A helical minibinder against a SUKH-4 immunity protein

The site considered here, on a SUKH-4 immunity protein from Asanoa, poses a problem of mixed chemistry. Its strands and loops present aliphatic side chains alongside charged groups and exposed backbone. A binder has to cover such a surface while compensating for the water it strips from the polar atoms.

Target sequence: MEESLTDRLDDLEWWLRMLRRPVVDLLVPGLPADGTTRHGPLPPVVVEWFGWHDGVTRAPGQDHRDVEVIPGYAPLALAEAVGLRPAYEEDPVLLLGDGWLPLLATEEGDLFAALWSGPYEPRVVAIRSGEPTRIEFTDLPAMVEFFVECFRRGGFTVDADGRFTADRARYEELYDELDSPH

The starting binder, of 91 residues: GREEALAARRKFFRVHRYYVERGELTEEVVRELQRLLDEMREAVERALAEYEANPNPSDDDAIEAILFPSQFKAAEHLLEKAKEAAAAGRR

Structure prediction before any mutation:
Amino acid sequence: MEESLTDRLDDLEWWLRMLRRPVVDLLVPGLPADGTTRHGPLPPVVVEWFGWHDGVTRAPGQDHRDVEVIPGYAPLALAEAVGLRPAYEEDPVLLLGDGWLPLLATEEGDLFAALWSGPYEPRVVAIRSGEPTRIEFTDLPAMVEFFVECFRRGGFTVDADGRFTADRARYEELYDELDSPH
Amino acid sequence: GREEALAARRKFFRVHRYYVERGELTEEVVRELQRLLDEMREAVERALAEYEANPNPSDDDAIEAILFPSQFKAAEHLLEKAKEAAAAGRR
């Protein structure tokens, strides 16, 4: 039996607690399944994602590093994700259709987003300024499993100043090993 | 098909990145990028036509069919910027 998205997200949250990441105390309780319907139908795995947590508590002047669940990226609340779409859809080169939602964002506006077409399982795409949007992970469980492996195997660490840090070489090595199509 | 379009996409963006990083966007490079863009256009058109004719597309086929037009637009935008850089460099 394969682990669910929620099982993998619980593993991720366990690593955040073990590393005493400040975000743990800022995670907003997840939405009930019927809490997502006002935004139209969403793929079940996306409903499961927001059922885990509905983003993080935000405050003026907040340090973005306090709300990261992985280096650079903070989880978005569903309302925030929906609210971000218009700004990105104004970009004439970003043509994703109706079936997408950002899940994680950097302070600069880089995204990991769910992208789907009709009944098909969502993929995770990376949206980065100046780069073509591409499939980064096969699905949401694959993305979370990769993040958990980065914690487990030294791709993500906490430095002496308490900062969340990605080892780029280790990250790329793990990415090629775990999510390579070869 | 999809693999042909992916290869054409990779080639355009790799060549563009190579010359941008070196500051070598000349008129000769612009002509090469234009040729690669034309190849990408044709490959993407064939991939989309095959997708629309396919009664049982895979999840990857469906998602790449969304992404191919977006990526082609990004390539067009980058070529326009390369043309501007080449014109500025002539002075």

Each variant carries one edit to the binder and is compared with the current lead, the best design up to that point. All structures and outcomes express a computational view of the interface, and none is a laboratory measurement.

1. With A62P applied, binding to the target is predicted to fall. In the starting design, Ala62 of binder helix 3 rests against target Tyr120. The variant cannot be placed reliably on the target, so its contacts are unknown. Proline lacks an amide hydrogen and may distort this part of the helix.

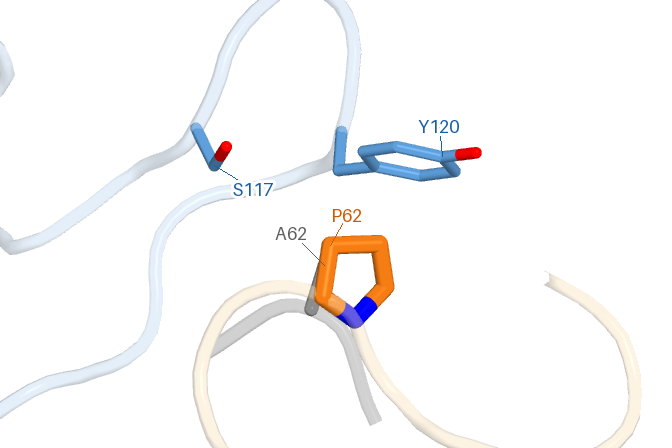
The A62P edit, with the old side chain in gray, the new one in orange, and target Ser117 and Tyr120 in blue. Here and below, any dashes link polar atoms that lie close in one sampled model; the text counts only contacts that most of the models share.

2. For the S70L variant, the prediction is much weaker binding. Ser70, in binder helix 3, donates or accepts hydrogen bonds at the backbone of target Val93 and Leu95 and lies against Leu95. No dependable complex emerges with leucine, which has no hydroxyl and is probably too bulky for so close an approach.

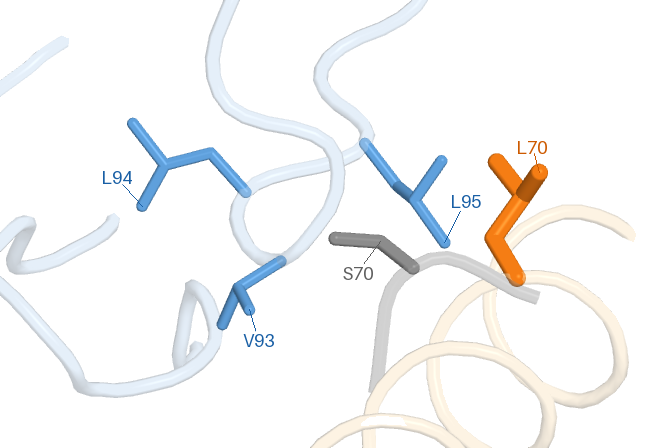
S70L beside target Val93, Leu94 and Leu95.

3. The binder bearing I66M is expected to hold the target less well than the current lead. Ile66, in helix 3, fits against target Leu96, Leu115 and Ser117, whereas the variant's binding geometry is uncertain. Methionine is also hydrophobic, but its longer, more flexible chain may fill this patch less snugly.

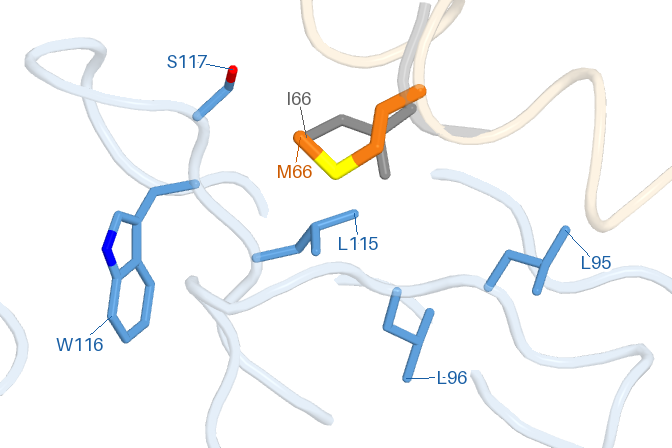
I66M with target Leu95, Leu96, Leu115, Trp116 and Ser117.

4. D60N leaves the binder about as potent as the current lead in the prediction. The salt bridge from Asp60, early in helix 3, to target Arg123 becomes a hydrogen bond, and binder Leu67 loses contact with target Ile135. A neutral polar partner apparently serves the arginine adequately. The edit is not retained.

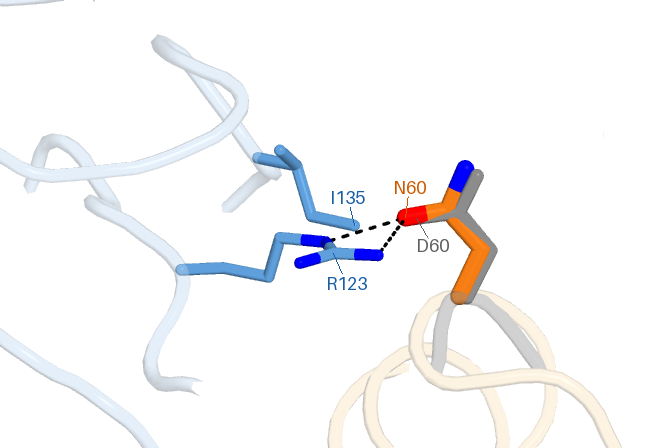
D60N near target Arg123 and Ile135.

5. L67I is computed to be unfavorable for binding. Leu67, in helix 3, lies against target Leu115 and Ile135, and its isomer yields no trustworthy arrangement on the target. Branching at the beta carbon brings bulk close to the backbone, which may suit both the helix and the local packing less well.

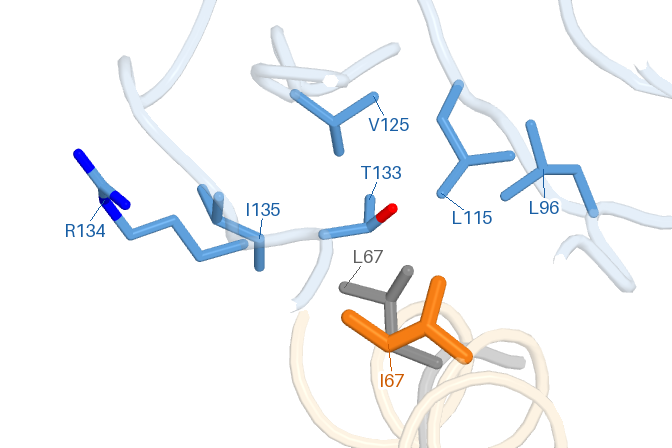
L67I among target Leu96, Leu115, Val125, Thr133, Arg134 and Ile135.

6. With D59G applied, predicted binding is greatly enhanced. Asp59, near the start of helix 3, contacts target Tyr120 and forms a salt bridge with Arg123, while glycine only grazes them. The backbone of binder Pro57 now hydrogen bonds to target Tyr120. Binder Leu67 exchanges target Ile135 for Arg134, and binder Ile66 leaves target Ser117. Removing the side chain plausibly lets the preceding loop settle against the tyrosine. This variant replaces the starting design as the current lead.

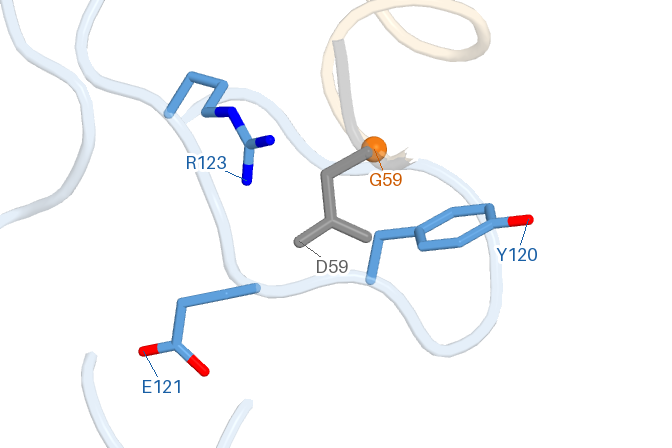
D59G with target Tyr120, Glu121 and Arg123.

7. The A74Q variant is modelled as a better binder. Ala74, in helix 3, scarcely reaches target Val93. Glutamine extends to target Val93 and Pro132 and hydrogen bonds to Thr133, including its backbone, while binder Arg9 gains contact with target Pro132. The longer side chain seems to fill a gap and give polar target atoms a partner. The edit joins D59G in the current lead.

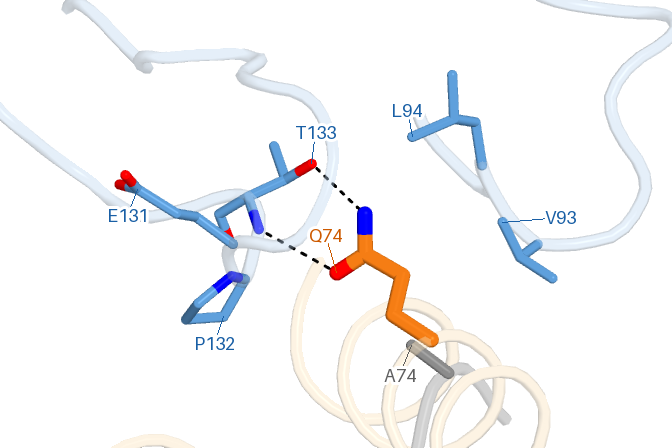
A74Q with target Val93, Leu94, Glu131, Pro132 and Thr133.

8. The binder bearing F13R is predicted to associate far more weakly than the current lead. Phe13, in helix 1, lies against target Pro132, and arginine trades that contact for a salt bridge with target Glu131. Aromatic rings pair well with proline, and an ion pair competing with water is probably poor compensation.

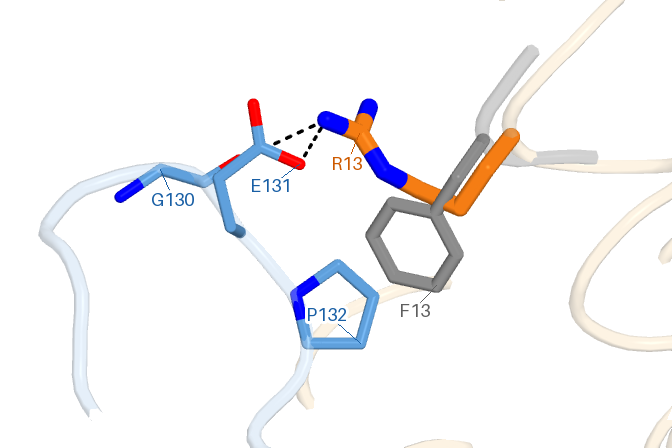
F13R beside target Gly130, Glu131 and Pro132.

9. S70K is expected to render the binder less potent than the current lead. Lysine lies along target Leu95 and Leu96 but gives up the serine's hydrogen bonds to the target backbone. Binder Ile66 also loses target Leu96, and binder Lys73 loses target Val93 and Leu95. As with leucine, a larger residue appears to disturb a close polar fit.

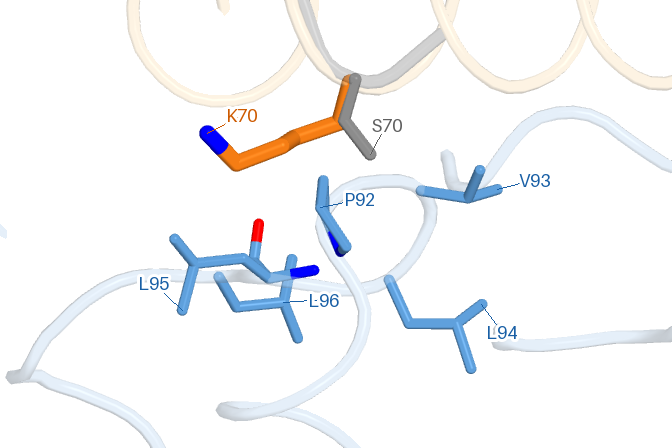
S70K with target Pro92, Val93, Leu94, Leu95 and Leu96.

10. F13L is strongly unfavorable for predicted binding. Leucine still touches target Pro132, but binder Arg9 no longer does, and binder Leu67 loses target Arg134. Hydrophobic contact alone therefore seems insufficient at this position, where the broad, flat face of the ring may be what counts.

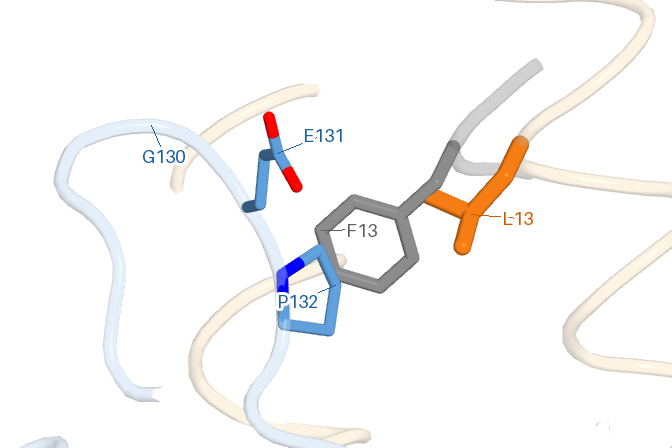
F13L beside target Gly130, Glu131 and Pro132.

11. With L67W applied, computed binding is roughly maintained. Leucine contacts target Leu115, Thr133 and Arg134, whereas tryptophan meets Ile135 and His182. Among the accompanying shifts, binder Ile63 and Glu64 lose target Ile135, while binder Glu64 and Arg9 gain hydrogen bonds to target His182 and the Thr133 backbone, respectively. Gains and losses apparently cancel, and leucine stays.

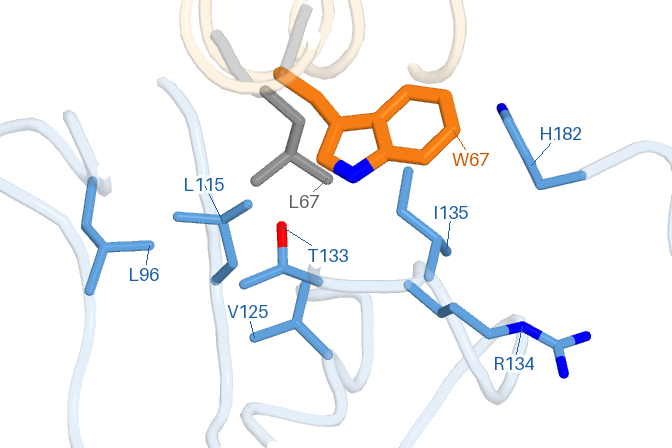
L67W among target Leu96, Leu115, Val125, Thr133, Arg134, Ile135 and His182.

12. For the Q71N variant, the prediction is stronger binding. Both amides at this helix 3 position touch target Pro132 and hydrogen bond to the Thr133 backbone, so the differences lie elsewhere. Binder Phe13 gains target Glu131, binder Leu67 gains target Val125, and binder Gln74 bonds to the Glu131 backbone. Binder Glu64 loses target Ile135, and binder Ser70 and Lys73 lose target Val93. The shorter side chain may seat the helix more favorably. The edit enters the current lead.

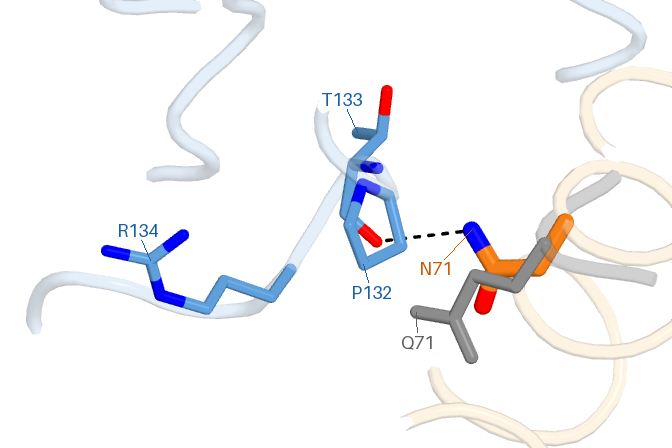
Q71N with target Pro132, Thr133 and Arg134.

13. The binder bearing F13M is modelled to hold the target less well than the current lead. Phenylalanine covers target Glu131 and Pro132, but methionine meets Gly130 instead. Despite some new packing elsewhere, binder Gln74 loses its hydrogen bonds to the target backbone, suggesting that the ring helps keep this region aligned.

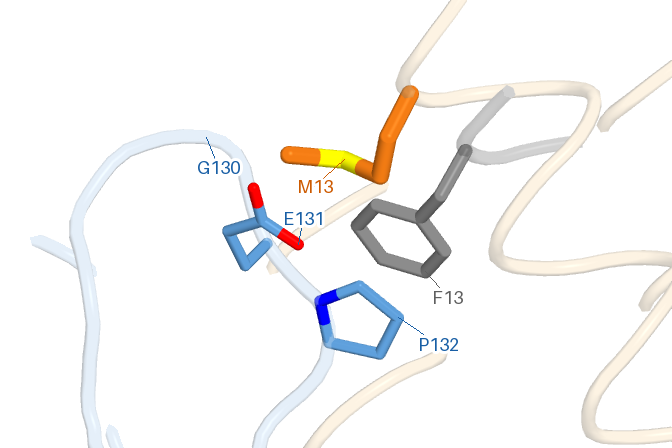
F13M beside target Gly130, Glu131 and Pro132.

14. D60E is predicted to leave potency close to that of the current lead. The longer glutamate loses the salt bridge with target Arg123 and makes only glancing contact with it and Ile135. Together with D60N, this suggests that the ion pair contributes little. Aspartate is kept.

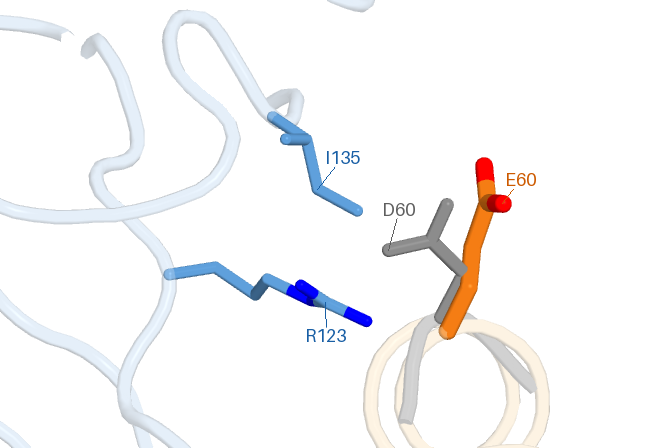
D60E near target Arg123 and Ile135.

15. K73L is essentially neutral for computed binding. Lys73, in helix 3, leans on target Leu95, and leucine reaches Val93 as well. Other contacts shift both ways: binder Ser70 regains its bond to the target Val93 backbone, for example, while binder Gln74 loses its bond to target Glu131. The aliphatic part of lysine probably suffices, and it is retained.

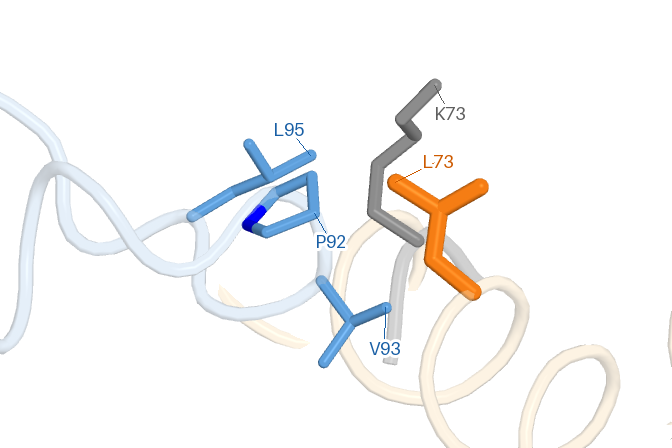
K73L with target Pro92, Val93 and Leu95.

16. With F13R applied to the current lead, which now contains Asn71, predicted binding is reduced. Arginine again pairs with target Glu131 and this time keeps contact with Pro132. Several contacts rearrange, with binder Leu67 losing target Val125 and binder Asn71 losing target Pro132. Even when it reaches the proline, arginine seems an inadequate substitute for the ring.

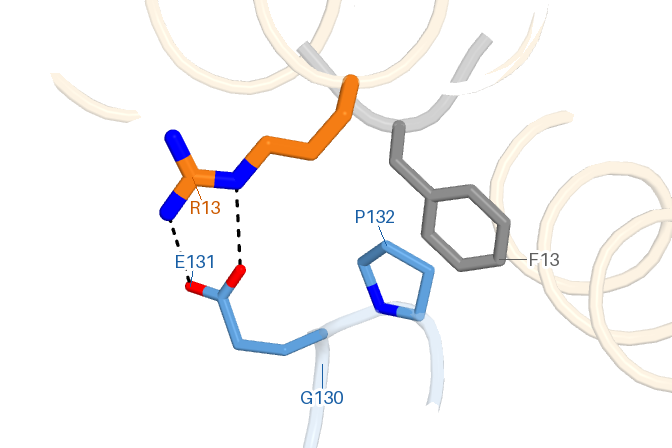
F13R with target Gly130, Glu131 and Pro132.

17. The K73R variant is expected to bind about as well as the current lead. Arginine keeps the lysine's contact with target Leu95 and adds Val93. Lysine, leucine and arginine all offer a stretch of hydrocarbon, which may be all this position needs. The edit is not carried forward.

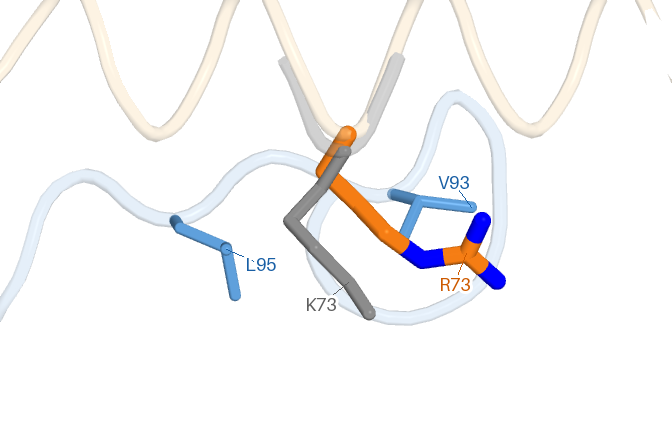
K73R beside target Val93 and Leu95.

18. The binder bearing R9S roughly matches the current lead in predicted binding. Serine, like arginine, touches target Pro132 from helix 1. Binder Gln74 loses its hydrogen bonds to the target backbone but meets target Pro92, and binder Asp60 meets target Ile135. These changes may offset one another, and arginine remains.

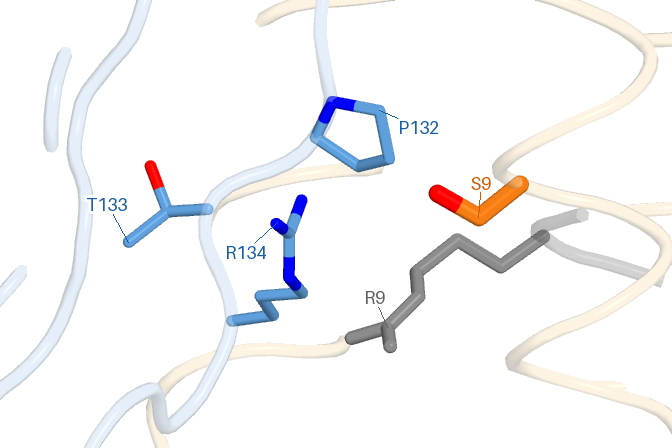
R9S with target Pro132, Thr133 and Arg134.

The best design overall is variant 12, which combines D59G, Q71N and A74Q. It is predicted to bind far better than the starting design, and its interface is modelled with confidence.

Its sequence: GREEALAARRKFFRVHRYYVERGELTEEVVRELQRLLDEMREAVERALAEYEANPNPSGDDAIEAILFPSNFKQAEHLLEKAKEAAAAGRR

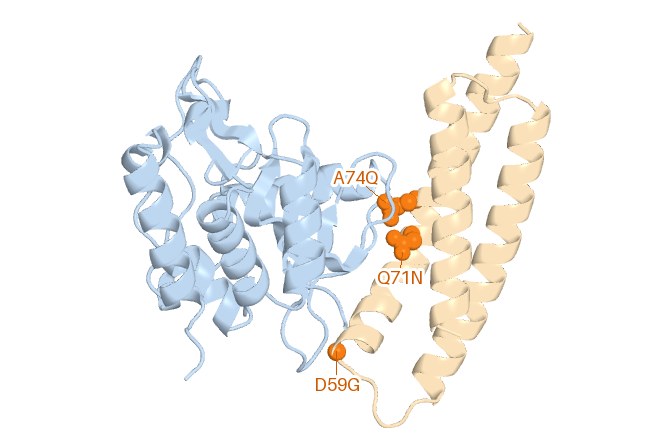
The final complex, with the target in pale blue, the binder in pale orange, and side chains that differ from the start as orange spheres.

The predictions favor a binder whose helix 3 lays Ile63, Ile66 and Leu67 across the hydrophobic surface formed by target Leu96, Leu115, Val125 and Ile135. Beside this patch, they favor neutral polar side chains sized to reach the target backbone: serine at binder position 70, asparagine at 71 and glutamine at 74. Phenylalanine at binder position 13, over target Pro132, outperforms every replacement tried, and glycine at 59 is much preferred to aspartate near target Tyr120.

Binder positions 9, 60 and 73 tolerate the substitutions tested, and position 67 accepts tryptophan. The predictions disfavor proline at 62, methionine at 66, isoleucine at 67 and large residues at 70. The final model includes salt bridges from binder Arg17, Asp60 and Lys81 to target Glu131, Arg123 and Asp91, respectively, but the ion pairs actually varied appear to matter less than close fit and hydrogen bonds to the backbone.